# Editing a Minibinder Against the AcrR Repressor

The starting design was a helical minibinder of 91 residues, modelled against AcrR, a DNA-binding transcriptional repressor from Dorea.

Target sequence: MKTKNEKLRIALLNAGKNEFLAHGYRAVSIRNIATKAGATTGAIYVYFENKEGLFHALVKDTAQELLAFWRQMAARSTRIVRNGCGYVL

Starting binder: DDDEELEEIEEEFFDVFIEVVVLIGEGKFETAEDLVREAIDELEEEEGEDSEDIRELIALAKSILGNMREVAEKKPELIRLLVQLIRKARQ

Predicted starting complex, target first:
């Protein structure tokens, strides 16, 4: 069930990314984003509420992708090798 | 309630993280490290509530501090993308 809605959400984020980077935030049109994603402006309103919401979601998703590397490193820093029983800590 | 306080702490942390990434993109690593250290100090004051979520944020912040340059060197395109997005919003 989630694949169709996720595919559309991702398409809107990718189209928005390209428009924001090419034109800057203020010049970006929700209609152009929807058209390039193969969607209606209604889809943007459903997933993101408005242009600001789409932009914030894009920034948040990008930041979370970057944070994932640091989260992974935080988890590794507490890792103990369990297969070597008697390992000195 | 406790969820609202945690959400506020997480939002403040996210705002700090955005500024840290901008500083990294500008090559201002010492300033970025100082900002992360300040965030860690503030989070540790909140830890007296004995929250697992706050401990996870502290661990994440310490990982950012300790691995900042490695991730910046290994993921420069993602840092550049995020910085570009932030700068375009601020124009």
């Amino acid at each position: 069930m989630k694949t169709k809605n996720e595919k559309l959400r991702i398409a809107l984020l990718n189209a928005g990314k390209n428009e924001f980077l090419a034109h800057g935030y203020r010049a970006v049109s929700i209609r152009n984003i929807a058209t390039k994603a193969g969607a209606t402006t209604g889809a943007i309103y459903v997933y993101f509420e408005n242009k600001e919401g789409l932009f914030h979601a894009l920034v948040k998703d990008t930041a979370q992708e970057l944070l994932a590397f640091w989260r992974q490193m935080a988890a590794r820093s507490t890792r103990i090798v369990r297969n070597g029983c008697g390992y000195v800590l | 309630d406790d969820d609202e306080e945690l959400e506020e702490i997480e939002e403040e942390f996210f705002d700090v993280f955005i500024e840290v990434v901008v500083l990294i993109g500008e090559g201002k690593f010492e300033t970025a490290e100082d900002l992360v250290r300040e965030a860690i100090d503030e989070l540790e004051e909140e830890e007296g509530e004995d929250s697992e979520d706050i401990r996870e944020l502290i661990a994440l912040a310490k990982s950012i501090l300790g691995n900042m340059r490695e991730v910046a060197e290994k993921k420069p395109e993602l840092i550049r993308l995020l910085v570009q997005l932030i700068r375009k919003a601020r124009q």

The binder leaned on the target with its first, third and fourth helices. From helix 1, Phe14, Phe17 and Val21 covered a target patch formed by Ala63, Leu66, Leu67 and Trp70. Helix 3 ran past the target's Trp70 and Met73, with binder Ser63 and Asn67 making hydrogen bonds to Trp70. Helix 4 laid a row of leucines along the target, from Leu66 and Thr62 toward Leu21 and Phe55.

All structures here were computed, so every effect on binding should be read as a prediction rather than a measurement. Each variant was built on the best design so far, called the current lead, and compared with it. Edits always refer to binder residues.

## Ala89Gly

Ala89, near the end of helix 4, rested against the target's Phe55. With Ala89Gly in place, the binder was predicted to far outbind the starting design, and this variant became the current lead.

Gly89 only grazed target Tyr25 and Phe55, but its neighbours rearranged. Binder Leu85 traded target Phe55 for Thr62, and binder Lys88 formed a backbone-to-backbone hydrogen bond with target Tyr25. Losing the methyl group probably let the helix end settle close enough for the two main chains to pair.

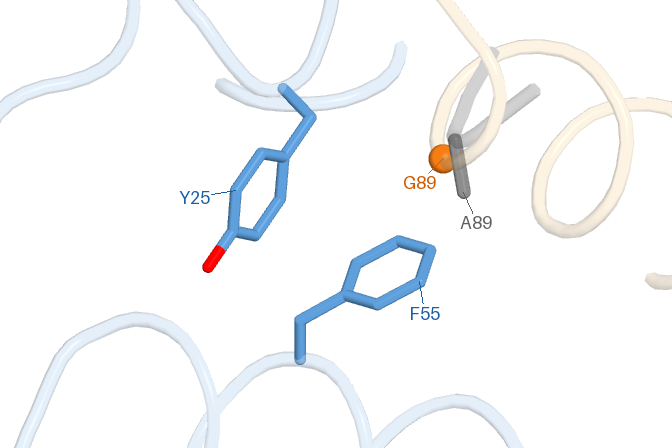
Ala89Gly beside target Tyr25 and Phe55, with the old side chain in gray, the new one in orange and target residues in blue. These views use one predicted model apiece and draw its polar contacts as dashes; the text follows the consensus of the predictions, so the two can differ.

## Ile64Val

Ile64, in helix 3, lay against the target's Trp70. Should the binder carry Ile64Val, the modelling suggested, its affinity would hold steady, so the lead was unchanged. Valine still reached the tryptophan, which suggests that isoleucine's extra carbon contributed little.

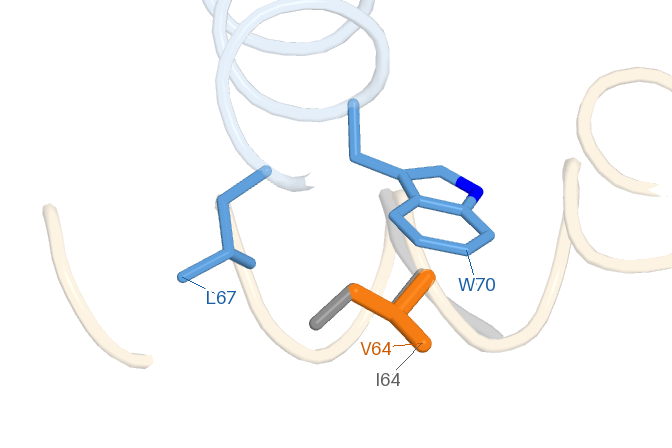
Ile64Val with target Leu67 and Trp70.

## Leu60Phe and Ser63Ala

In helix 3, Leu60 touched the target's Leu67, Trp70 and Arg71. Ser63 met target Trp70 and Ala74 and hydrogen-bonded to the tryptophan's backbone. Against the current lead, predicted binding was about equivalent, and neither edit was kept.

Phe60 held target Leu67 and Arg71 but let go of Trp70, while Ala63 made only light contact and lacked the bonding hydroxyl. Binder Asn67 also lost its bond to Trp70, but binder Ile64 gained one and Met68 moved against that residue. The new contacts may have offset the lost ones.

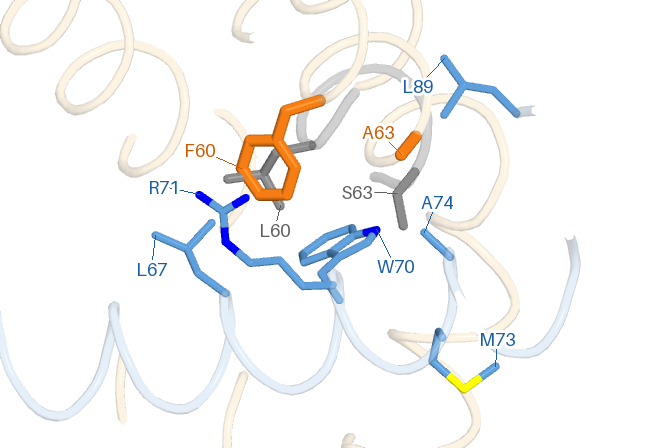
Leu60Phe and Ser63Ala among target Leu67, Trp70, Arg71, Met73 and Ala74.

## Ile18Leu and Leu82Ala

Ile18, in helix 1, brushed the target's Val59 and Ala63, while Leu82, in helix 4, sat firmly on target Thr62 and Ala63. With both edits in place, the binder was predicted to fall far short of the current lead, and the pair was dropped.

Leu18 still brushed target Ala63, but Ala82 only skimmed Thr62 and Leu66. Binder Lys88 lost its contacts, including the bond to target Tyr25, though a few others appeared elsewhere. A hollow left by the shorter residue at position 82 could have unseated helix 4, but the two edits were not tested separately.

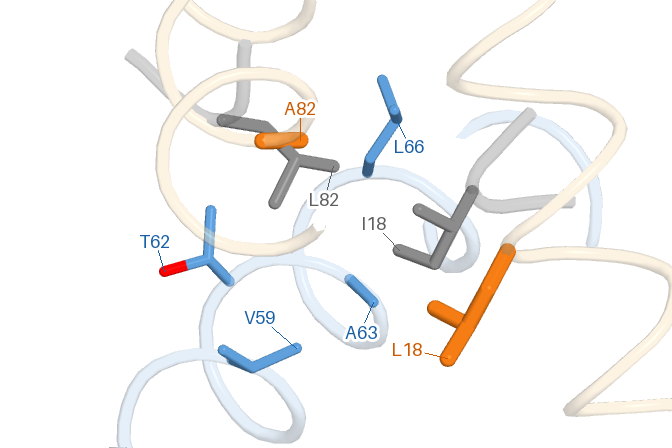
Leu82Ala and Ile18Leu facing target Val59, Thr62, Ala63 and Leu66.

## Ile24Ala

Ile24, in helix 1, made only glancing contact with the target's Trp70. Affinity was expected to hold steady should the binder carry Ile24Ala, and the edit was set aside. Alanine had no consistent target contact, so the original touch was probably worth little.

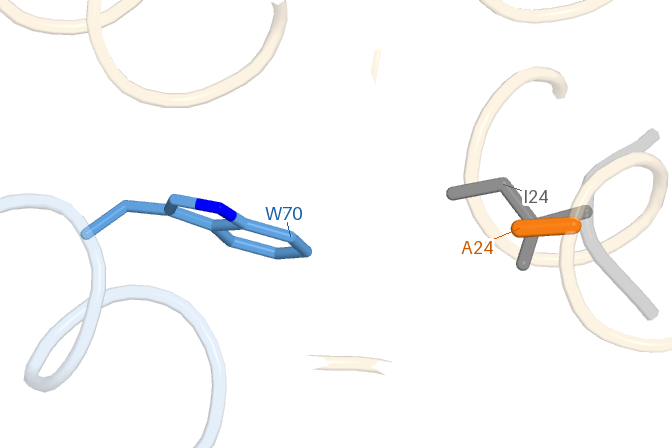
Ile24Ala near target Trp70.

## Gln91Glu

Gln91, the binder's terminal residue, lightly touched the target's Tyr25 and Arg26. Compared with the current lead, Gln91Glu was computed to bind about equally well and was not retained.

Glu91 made backbone-to-backbone hydrogen bonds with both target residues. Chain ends are often mobile and exposed to water, which may explain why these bonds brought no clear gain.

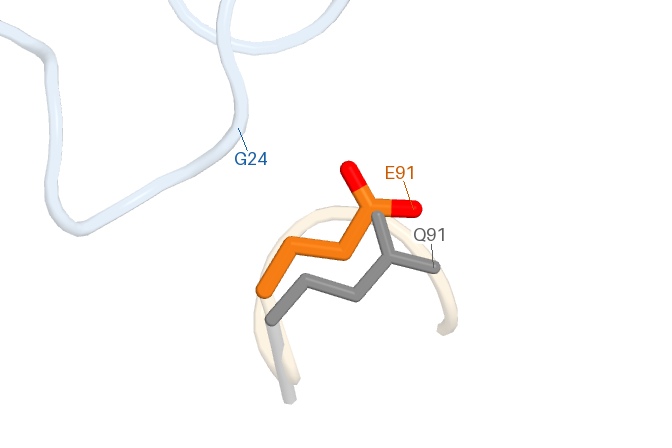
Gln91Glu near target Gly24.

## Lys74Glu and Lys88Ala

Lys74, in helix 3, had no stable target contact. Lys88, in helix 4, lay across the target's Leu21 and Gly24 while its backbone bonded to Tyr25. With Lys74Glu and Lys88Ala in place, the binder was predicted to outbind the current lead, and both edits were carried forward.

Glu74 likewise stayed clear of the target. Ala88 gave up the side-chain contacts but kept the backbone bond. A small residue that favors helices may suit this spot better than a long, charged one. The pair also made the binder more negative, however, and neither edit could be credited alone.

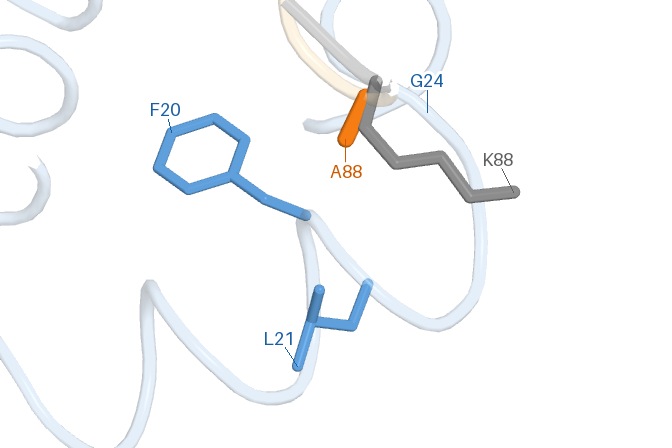
Lys88Ala beside target Phe20, Leu21 and Gly24.

## Val21Tyr

The binder's Val21, in helix 1, nestled against the target's Leu66. Should the binder carry Val21Tyr, the prediction ran, its affinity would fall sharply, so the edit was discarded.

Tyr21 touched target Leu66 and Trp70 and hydrogen-bonded to the latter. Meanwhile, binder Phe17 lost target Leu66, and binder Ser63 lost both its contact and its bond with Trp70. The large ring probably crowded a space suited to valine, at a cost that its new contacts could not repay.

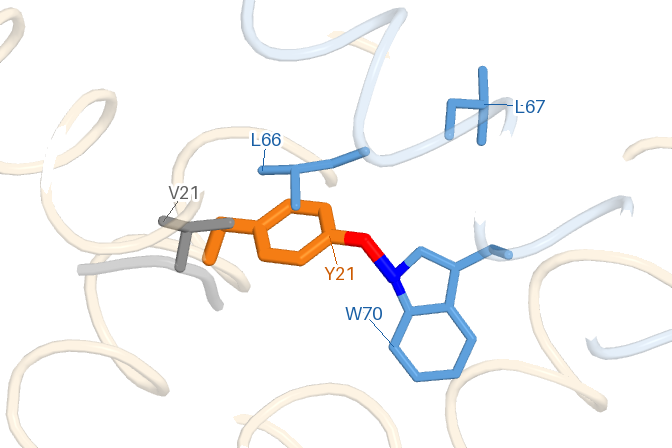
Val21Tyr with target Leu66, Leu67 and Trp70.

## Phe17Val

The binder's Phe17, in helix 1, spanned the target's Ala63, Leu66, Leu67 and Trp70. Set beside the current lead, Phe17Val came out about equal in predicted binding and was not adopted.

Val17 reached only target Leu67. Binder Ile24 moved onto Trp70, while binder Ser63 and Asn67 loosened their hold on it. The contacts did not explain why so much could be lost so cheaply.

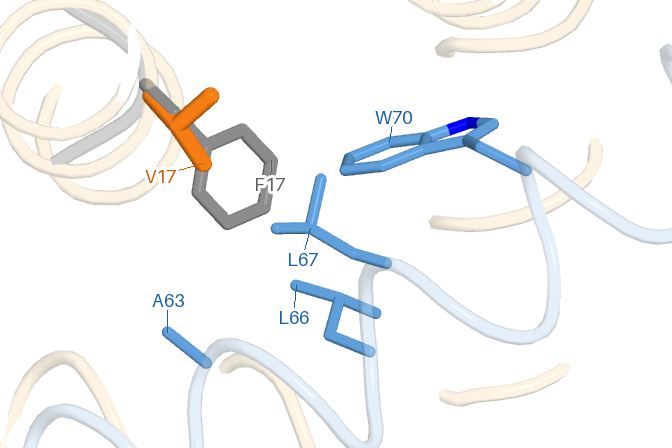
Phe17Val facing target Ala63, Leu66, Leu67 and Trp70.

## Ala59Thr

Ala59, in helix 3, just reached the target's Ala74. With Ala59Thr in place, the modelled binder appeared to match the current lead, which stayed as it was. Threonine added a faint contact with target Thr78, probably too peripheral to matter.

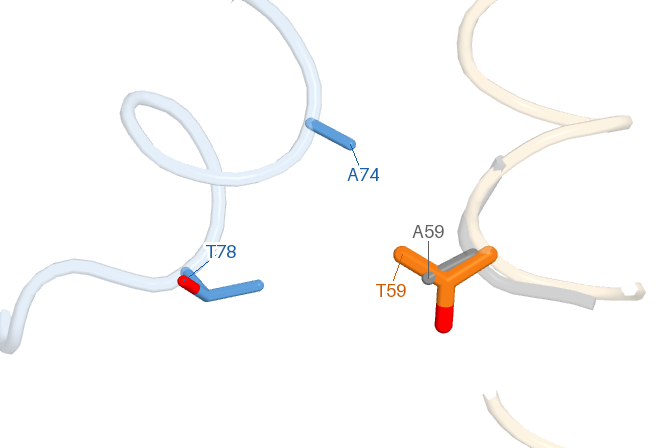
Ala59Thr near target Ala74 and Thr78.

## Leu78Phe

The binder's Leu78, in helix 4, pressed against the target's Glu65 and Leu66. Affinity was predicted to fall should the binder carry Leu78Phe, and leucine was retained.

Phe78 kept target Glu65 but exchanged Leu66 for Phe69. The flat, rigid ring apparently could not fit against Leu66 as the branched leucine had, and an aromatic neighbour did not make up the difference.

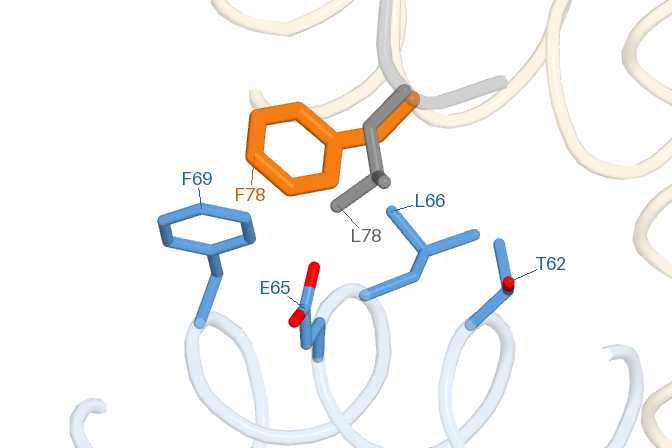
Leu78Phe among target Thr62, Glu65, Leu66 and Phe69.

## Glu56Ser and Lys75Met

Glu56, in helix 3, had no lasting contact with the target. Lys75, in the loop before helix 4, lay on the target's Phe69. Relative to the current lead, the pair was predicted to bind about the same, and neither edit was taken up.

Ser56 remained out of contact, Met75 still met target Phe69, and binder Asn67 lost its bond to Trp70. Methionine probably offered the ring much the same nonpolar surface as lysine's hydrocarbon stem.

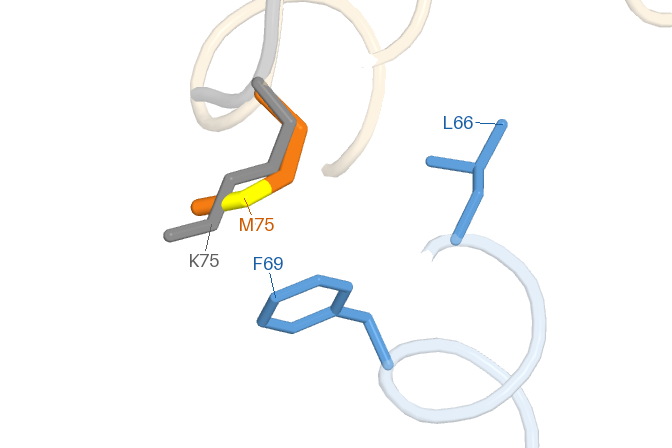
Lys75Met with target Leu66 and Phe69.

## Leu85Phe

Leu85, in helix 4, fitted among the target's Leu21, Leu58 and Thr62. With Leu85Phe in place, the binder was predicted to underperform the current lead by a wide margin, and the edit was rejected.

Phe85 kept those partners and added target Lys17, Phe55 and Val59. In a recess that leucine already filled, the longer reach more likely reflected crowding than a better fit.

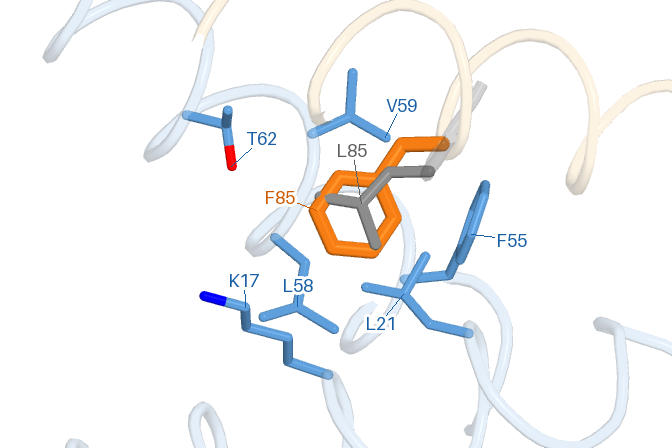
Leu85Phe surrounded by target Lys17, Leu21, Phe55, Leu58, Val59 and Thr62.

## Ala88Ser

Ala88 engaged the target through its backbone bond to Tyr25. Should the binder carry Ala88Ser, its computed affinity would drop, so alanine stayed.

Ser88 preserved that bond, and the contacts offered no explanation for the decline. Serine favors helices less than alanine does, and its hydroxyl may have been shielded from water without finding a partner.

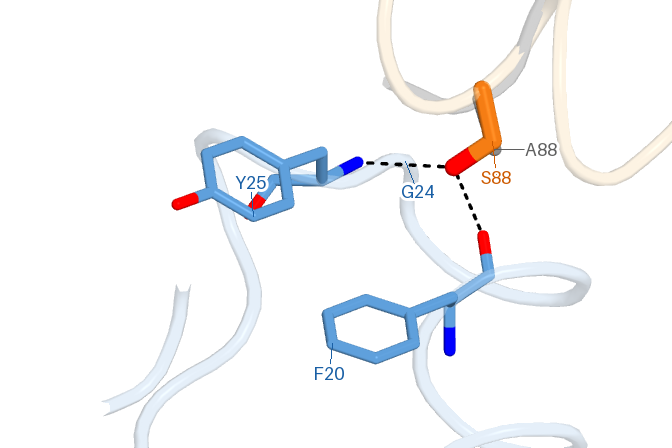
Ala88Ser beside target Phe20, Gly24 and Tyr25.

## Met68Ala and Gly89Ala

Met68, in helix 3, grazed the target's Trp70, and Gly89 lightly touched target Tyr25 and Phe55. Against the current lead, the double variant was predicted to bind more weakly, and it was dropped.

Ala68 still grazed the tryptophan, while Ala89 returned to target Phe55. Binder Leu85 swung back from target Thr62 to Phe55, reversing the shift seen with Ala89Gly. That pointed to the restored methyl group as the likelier cause, although Met68Ala may have contributed.

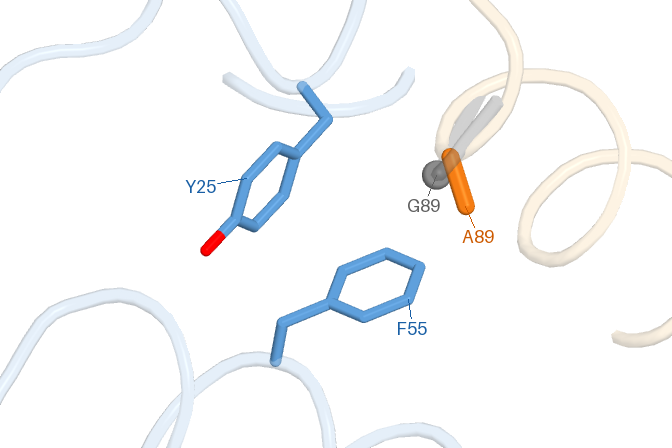
Gly89Ala beside target Tyr25 and Phe55.

## Glu56Ser and Ile64Val

These helix 3 edits were combined, one at Glu56, which had no steady target partner, and one at Ile64, on the target's Trp70. With both in place, the binder was expected to match the current lead, and they were not kept. Ser56 stayed away from the target and Val64 held the tryptophan, so the interface was probably little altered.

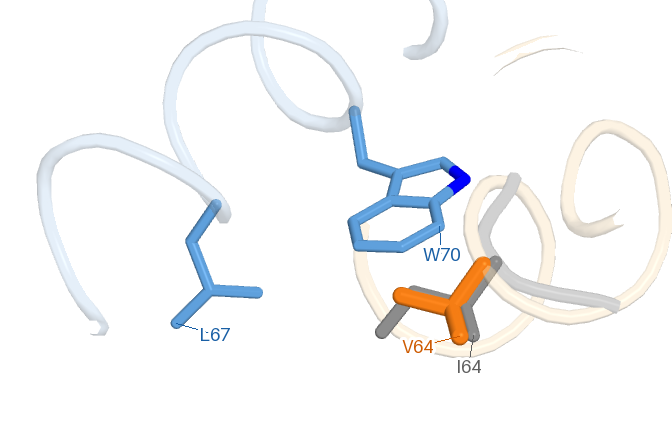
Ile64Val, from the variant with Glu56Ser, near target Leu67 and Trp70.

## Ile64Val on the Lead with Glu74 and Ala88

Ile64, still against the target's Trp70, was next shortened on its own. Predicted affinity held steady with Ile64Val, and the lead stood. Valine again preserved the contact, suggesting that either branched side chain could serve.

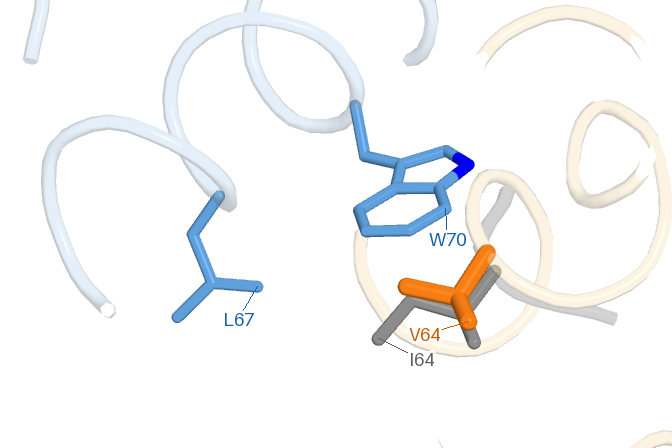
Ile64Val alone, with target Leu67 and Trp70.

## Val71Ala

Val71, in helix 3, contacted the target's Trp70 and Met73. In the modelled comparison, Val71Ala bound about as well as the current lead and was not carried forward.

Ala71 kept target Trp70 and met Phe69 in place of Met73. Binder Ile24 gained contact with Trp70, and binder Glu74 with Phe69. The surrounding residues seemed able to close in around the smaller side chain.

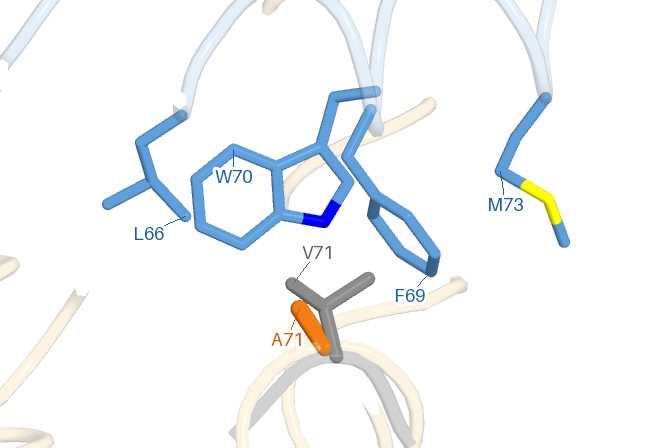
Val71Ala among target Leu66, Phe69, Trp70 and Met73.

## Glu33Lys and Ile64Val

Glu33, in helix 2, had no regular target contact, while Ile64 lay on the target's Trp70. With Glu33Lys and Ile64Val in place, the binder was predicted to match the current lead, and neither edit was kept. Val64 maintained its contact and Lys33 made none, so the charge reversal was probably too remote to matter.

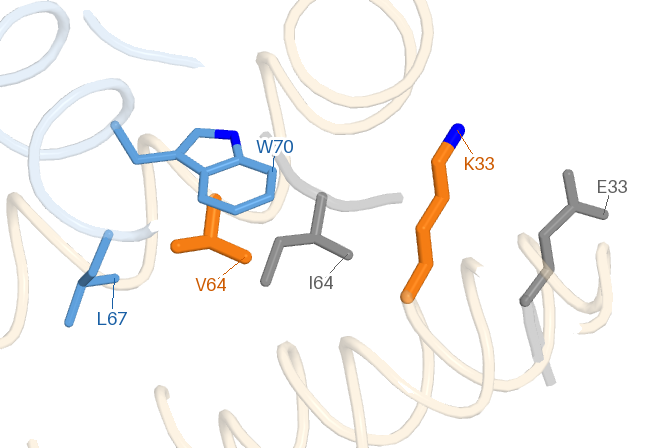
Ile64Val and Glu33Lys, shown with target Leu67 and Trp70.

## The Resulting Design

The best design carried Lys74Glu, Lys88Ala and Ala89Gly. It was predicted to bind far better than the starting design, and its interface was modelled with confidence.

Final binder: DDDEELEEIEEEFFDVFIEVVVLIGEGKFETAEDLVREAIDELEEEEGEDSEDIRELIALAKSILGNMREVAEEKPELIRLLVQLIRAGRQ

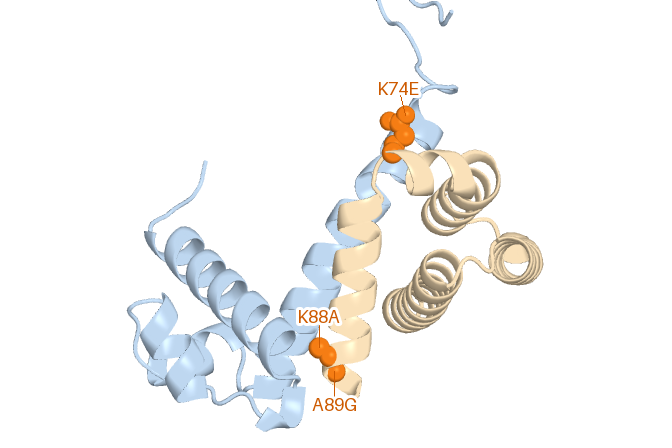
The final complex, with the target in pale blue, the binder in pale orange and the side chains that differ from the start as orange spheres.

## What the Target Wants from a Binder

The predictions favored a close-fitting, aliphatic helix 4. That meant binder Leu78 on target Glu65 and Leu66, and binder Leu85 among target Leu21, Leu58 and Thr62, with phenylalanine disfavored at both positions. Binder Leu82, on target Thr62 and Ala63, also looked worth preserving, though it was changed only in a pair. At the helix end, the models preferred glycine at 89 and alanine over serine at 88, an arrangement that paired the binder's backbone with target Tyr25.

On helix 1, they favored compact valine over tyrosine at binder position 21, facing target Leu66. The other contacts around target Phe69 and Trp70 were more forgiving. Binder positions 17, 24, 64 and 71 accepted smaller nonpolar residues, and position 75 accepted methionine, all without predicted gain.

Above all, the predictions argued against forcing aromatic rings into snug sites or judging an edit by the contacts it added. The largest predicted improvement came from removing a methyl group.